Student: The target is a bacterial GTP pyrophosphokinase: MLEQAITIAVNAHQGQKDKNGMPYILHPLRIMFQGKNLDEKIVGVLHDTLEDTNITAEYLRSNGFPEHIIEAIIIVSRLETETYEEFILKTKQNTLAKQIKIYDLTDNLDVKRLTFVSTTDAERMNKYLKALQVLQTD

The starting nanobody, numbered sequentially, is: QVQLVESGGGLVRTGGSLRLSCAASGSNLSDYDFKWYRQAPGLQREWIATIDSLRETKYASSVEGRFTGSRENEETVYLYLNNLEPEDTAVYYCEVSRGLGDPAYWGQGTQVTVSS

This is the structural model for those sequences.
């Protein structure tokens, strides 16, 4: 199942680039490697597929992924109707989605991958730090 | 699914000027930053300018004072290249992005050649 998830993610993100011009798939792979069990690794590598690609929940279901995996991927994908704060609170309510979002925010705060920190980068980082505080408090 | 097209490159003599443009199409880009990079043959890609979503600008020290970036609207930025020198010869790339956890979009590049 993990190999299938990796294959889906690689194919779905093919051609996408990150801010440094590297293949975007490296970000989902870094999230996957932070995972401590198979569920976290699978959701980690697939976490951006609903948001950033043409992959659907129905496609994942047809490929045999269990509902708790698909649910976590849906939850970690922000809806256009959600404020960022509502989105973070939603992810906090699902143990798997919460952990994946913590890994994702941690990777997004890796400032050494920026050329420099702009004003908008700094605002974004403060938003991410606040989100981490929310997710990491009981 | 943002597509970027750089234009305005060409051959110019030392001391000359060019205006590069980067036109983005697709989604709403109001929260995206535009960046300019260049790459000379055999060298790593070099960041040279940022025009962020708040229209603030930053420049690499190698071009500060000679290059000026501007953002006409949410989808279009310019880079004005003045007092060009042969070491400015490179392919110039435009990039648009927002966070490290979102895909960035890159153009194909436009060639700038400065003859002595």
């Amino acid at each position: 199942m993990l190999e299938q998830a990796i294959t889906i993610a690689v194919n779905a993100h093919q051609g996408q680039k990150d801010k440094n011009g590297m293949p975007y798939i490296l970000h989902p792979l870094r999230i996957m490697f932070q995972g401590k069990n198979l569920d976290e690794k699978i959701v980690g590598v697939l976490h951006d597929t609903l948001e950033d690609t043409n992959i659907t929940a129905e496609y994942l279901r047809s490929n045999g992924f269990p509902e708790h995996i698909i649910e976590a991927i849906i939850i970690v994908s922000r809806l256009e109707t959600e404020t960022y704060e509502e989105f973070i609170l939603k992810t906090k309510q699902n143990t798997l989605a919460k952990q994946i979002k913590i890994y994702d925010l941690t990777d997004n705060l890796d400032v050494k991958r920026l050329t420099f920190v702009s004003t908008t980068d700094a605002e974004r980082m403060n938003k991410y730090l606040k989100a981490l505080q929310v997710l990491q408090t009981d | 699914q943002v597509q970027l097209v750089e234009s305005g490159g060409g051959l110019v003599r030392t001391g000359g000027s060019l205006r590069l443009s980067c036109a983005a199409s697709g989604s709403n880009l109001s929260d995206y930053d535009f960046k300019w990079y260049r790459q000379a043959p055999g060298l790593q890609r070099e960041w040279i300018a940022t025009i962020d979503s708040l229209r603030e600008t930053k420049y690499a020290s190698s071009v500060e004072g000679r290059f000026t970036g501007s953002r006409e609207n949410e989808e279009t930025v310019y880079l004005y290249l003045n007092n060009l020198e042969p070491e400015d010869t490179a392919v110039y790339y435009c990039e648009v992005s927002r966070g490290l956890g979102d895909p960035a979009y890159w153009g194909q590049g436009t060639q700038v050649t400065v003859s002595s």

Tutor: All structures and binding changes here are computed predictions, unconfirmed by measurement.

Student: What does L to A at position 100 in CDR3 do?

Tutor: Predicted binding is essentially unchanged, so the parent stays. Leucine rests against target K19, N108, R113 and L114, while alanine reaches only N108. That extra packing apparently adds little.

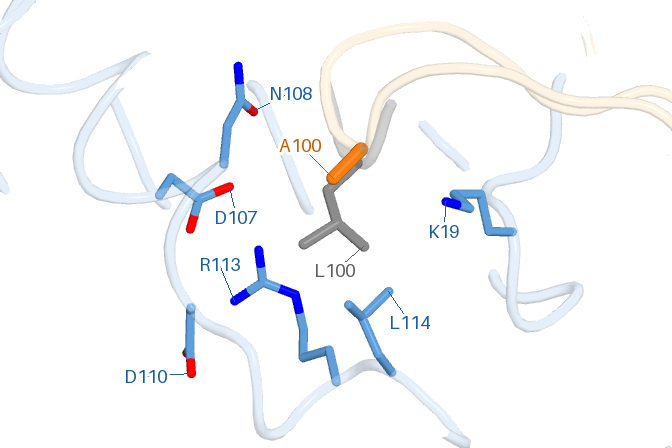
L to A at position 100 near target K19, N108, R113 and L114, with the old side chain gray, the new orange and target residues blue. In every panel, a dashed line is a polar contact in that particular model; the text goes by what most predictions agree on, which may be fewer bonds.

Student: And S to F at position 53, in CDR2?

Tutor: The modelled interface improves, and this becomes the parent. Serine only grazes target T120, whereas the phenyl ring lies against it, plausibly burying more surface. Binder Q1 also gains contacts with target E51, D52 and T53, so the benefit may not be purely local.

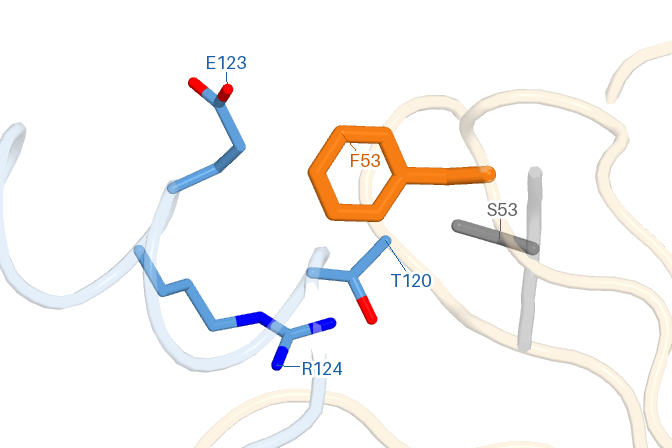
S to F at position 53, beside target T120, E123 and R124.

Student: What about E to K at position 56, in the same loop?

Tutor: Predicted affinity holds level, and the parent is kept. Glutamate has no consistent partner in the parent, and lysine merely brushes target T119, which may explain why reversing the charge matters so little.

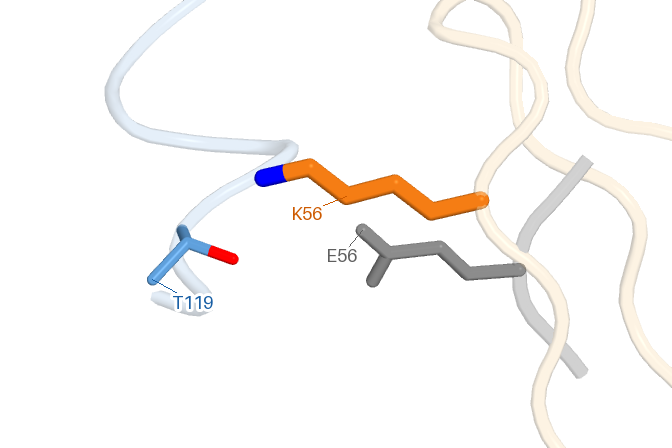
E to K at position 56, near target T119.

Student: How does D to S at position 102 in CDR3 fare?

Tutor: It is predicted to boost binding and is carried forward. Aspartate sits near the target's acidic E51 and D52, while neutral serine lightly touches target D18, Y24 and D52. Relief of charge repulsion is the likely reason, though binder N28 also gains contacts with target R78 and E80.

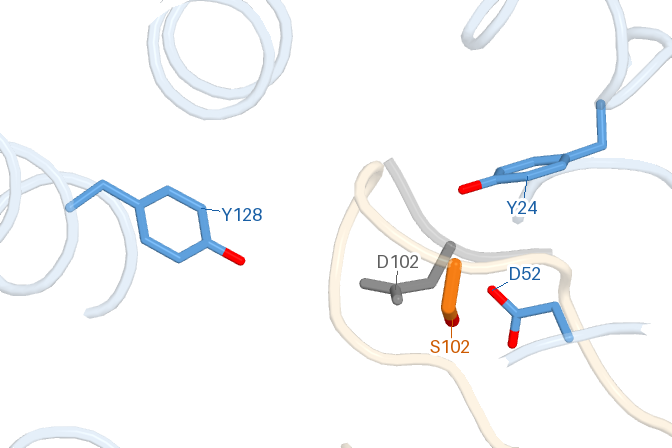
D to S at position 102, with target Y24, D52 and Y128.

Student: What follows from Y to F at position 105, at the end of CDR3?

Tutor: Predicted binding stays about the same, so tyrosine remains. Its hydrogen bond to target D52 gives way to simple ring contact, suggesting that the hydroxyl is dispensable.

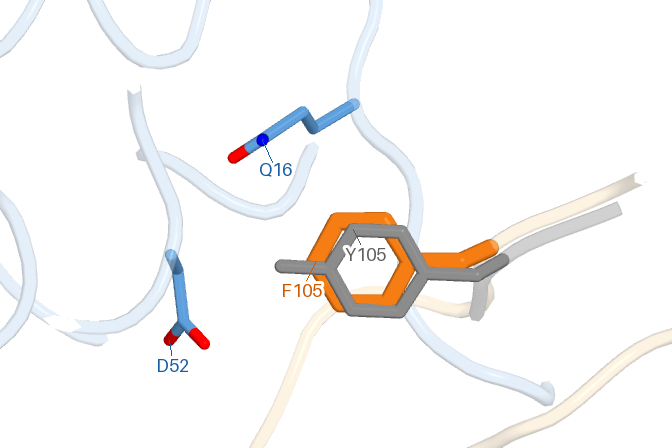
Y to F at position 105, near target Q16 and D52.

Student: And S to D at position 97, early in CDR3?

Tutor: The modelled interaction gets stronger, giving a new parent. Serine skims target K19 and R124, while aspartate settles against K19. A negative charge probably suits this basic patch, although no salt bridge forms there. Neighboring binder R98 does gain one with target D52.

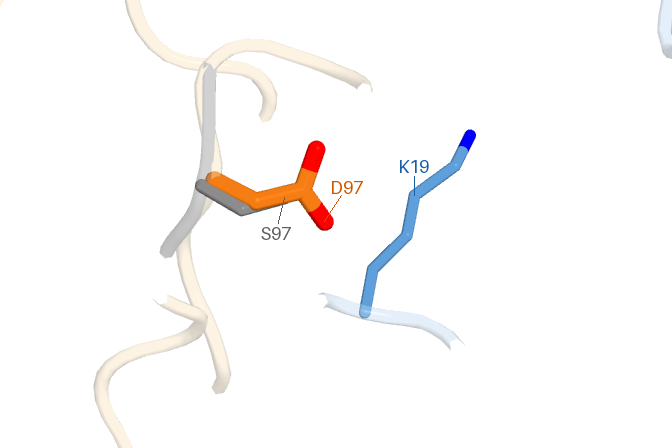
S to D at position 97, beside target K19.

Student: What happens with P to G at position 103, also in CDR3?

Tutor: Predicted affinity is far lower, so proline stays. Its ring nestles against target Q16, Y24 and D52. Glycine only brushes target K17, D18 and K19, and the whole pose shifts. Losing both the ring's packing and its backbone rigidity probably unsettles the loop.

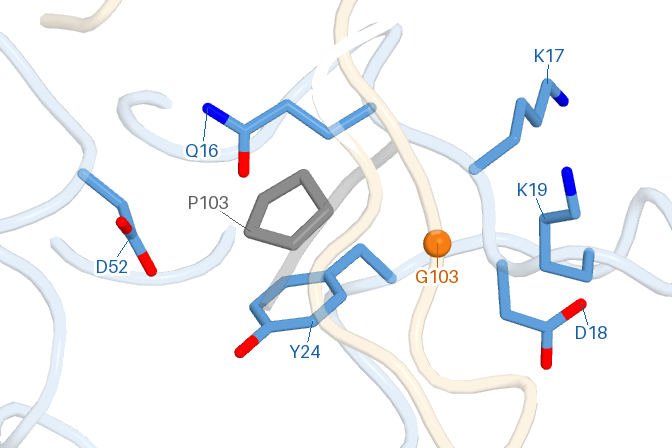
P to G at position 103, with target Q16, K17, D18, K19, Y24 and D52.

Student: What about D to E at position 33, in CDR1?

Tutor: The modelled interface deteriorates sharply, and the change is dropped. Aspartate forms a salt bridge with target R124, whereas glutamate leans on target T120 instead. Binder F53 also loses its packing against target E123 and R124. The charge is identical, so the extra length seems to spoil the fit.

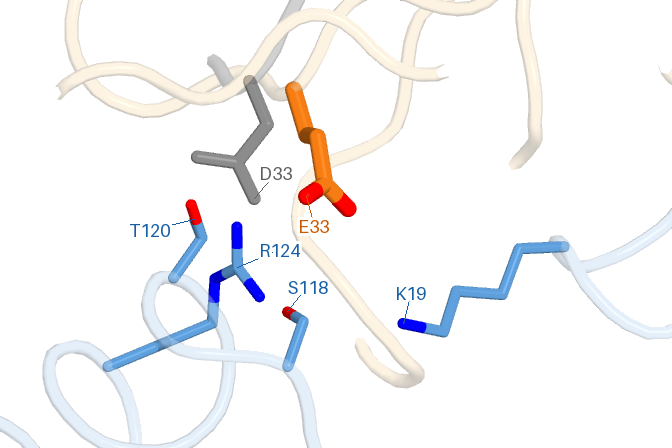
D to E at position 33, near target K19, T120 and R124.

Student: And R to K at position 98, in CDR3?

Tutor: Predicted binding hardly moves, and the parent stands. Arginine pairs with target E51 and D52. Lysine keeps the E51 salt bridge and the backbone hydrogen bond to target Y128, so either positive side chain appears adequate.

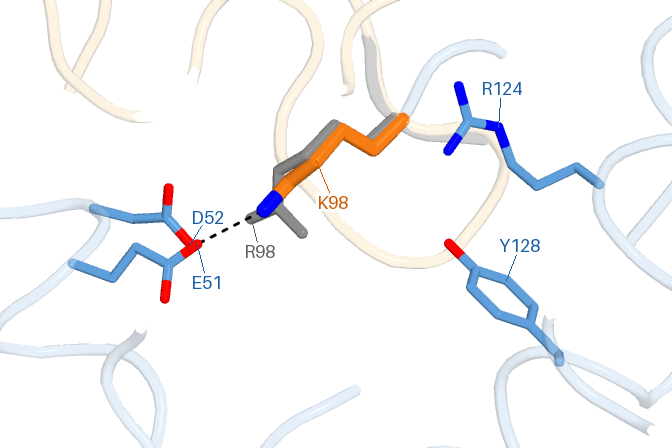
R to K at position 98, with target E51, D52, R124 and Y128.

Student: How does G to T at position 101, in that loop, turn out?

Tutor: It is predicted to diminish binding, so glycine stays. Threonine preserves the backbone hydrogen bond to target Y24 and adds contacts with target N108 and Y128. However, binder R98 and L100 lose their backbone hydrogen bonds to target Y128 and R113, respectively. The branched side chain may distort the loop.

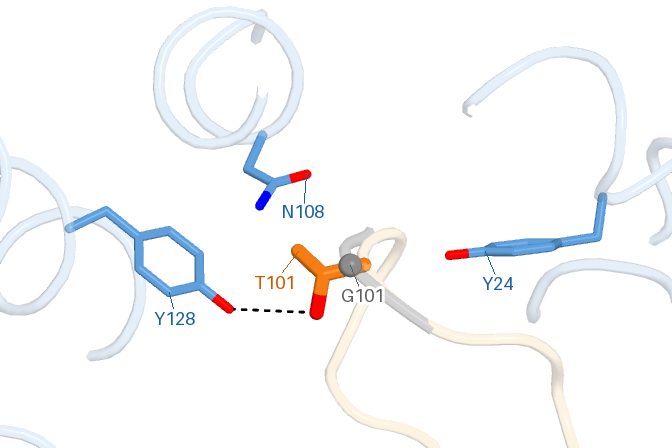
G to T at position 101, among target Y24, N108 and Y128.

Student: What does S to Y at position 27 in CDR1 do?

Tutor: The modelled interaction gets weaker, and the parent is retained. Tyrosine presses against target E80, which serine only grazes, but binder D31 loses its salt bridge with target R78. The bulky ring may displace more useful contacts.

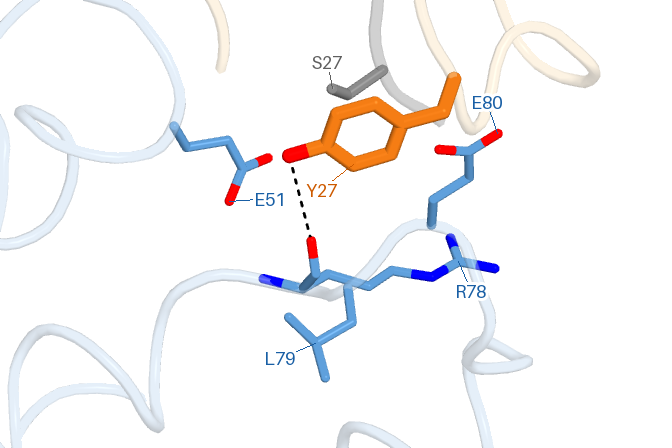
S to Y at position 27, near target R78, L79 and E80.

Student: And P to I at position 103, in CDR3?

Tutor: Predicted binding is reduced, so proline is kept. Isoleucine still meets target Q16, Y24 and D52, yet binder R98 and Y105 lose their polar links to target D52. Alongside the glycine result, this suggests that hydrophobic bulk recovers only part of proline's contribution, with loop shape supplying the rest.

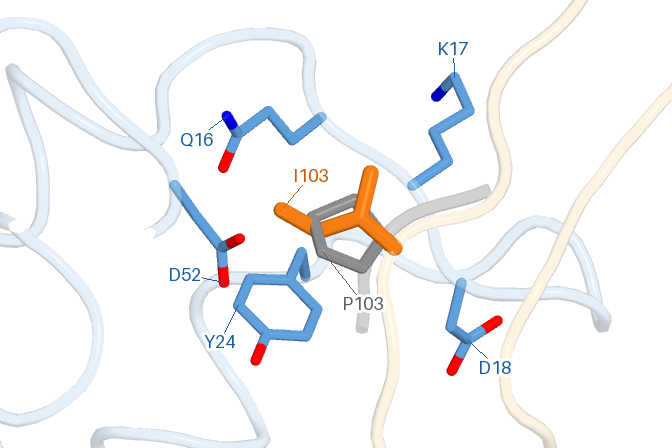
P to I at position 103, with target Q16, Y24 and D52.

Student: What about A to R at position 104, next door?

Tutor: Predicted affinity is about level, and alanine remains. Both residues touch target K19 and hydrogen-bond backbone to backbone with target K17, a link that needs no particular side chain. Arginine's added contact with target D18 brings no evident gain.

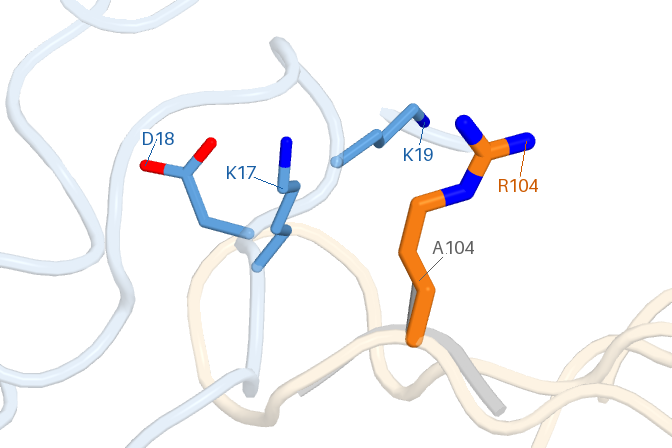
A to R at position 104, beside target K17, D18 and K19.

Student: How does G to D at position 26 in CDR1 fare?

Tutor: The modelled interface deteriorates, so this step is discarded. Both residues have only slight contact with target E80, and binder D31 even gains a salt bridge with target R124. The contacts do not explain the loss.

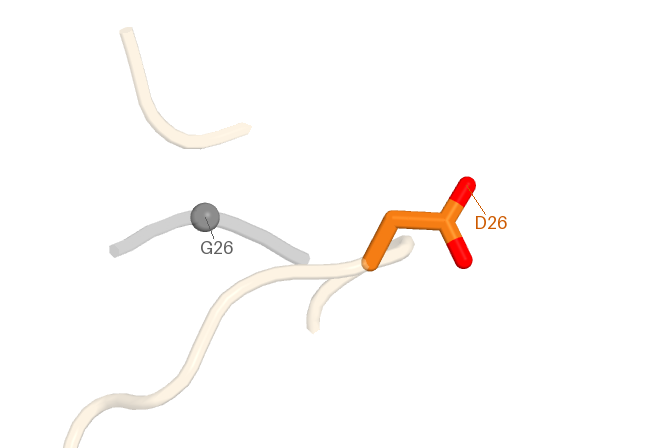
G to D at position 26, with the old binder laid onto the new pose and no target residue close enough to draw.

Student: And S to N at position 27, in the same loop?

Tutor: Predicted binding is effectively unchanged, leaving the parent in place. Like serine, asparagine just skims target E80. A small polar residue seems to fit where tyrosine is too large.

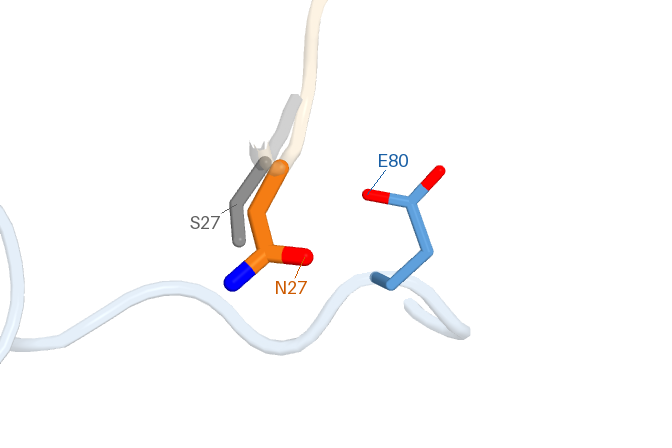
S to N at position 27, near target E80.

Student: Which design comes out best overall?

Tutor: The one combining S to F at position 53, D to S at position 102 and S to D at position 97. Its predicted binding is greatly improved over the start, with a confidently modelled interface: QVQLVESGGGLVRTGGSLRLSCAASGSNLSDYDFKWYRQAPGLQREWIATIDFLRETKYASSVEGRFTGSRENEETVYLYLNNLEPEDTAVYYCEVDRGLGSPAYWGQGTQVTVSS

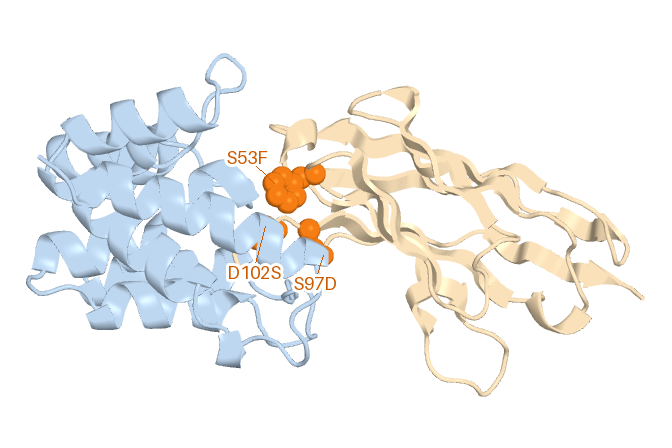
The final complex, with the target pale blue, the binder pale orange and side chains that differ from the start as orange spheres.

Student: What does this target want from a binder?

Tutor: The predictions favor a CDR3 that keeps its shape, with binder G101 and P103 against target Y24. They also favor matched charges: short acidic side chains at binder positions 33 and 97, facing target R124 and K19, and a positive residue at 98 with a small neutral one at 102 near target E51 and D52. An aromatic ring at binder position 53 suits the target helix bearing T120, E123 and R124.

Binder positions 56, 100, 104 and 105 tolerate the substitutions tried. The predictions argue against replacing P103, lengthening D33, branching at 101, a bulky ring at 27, and aspartate at 26 or 102.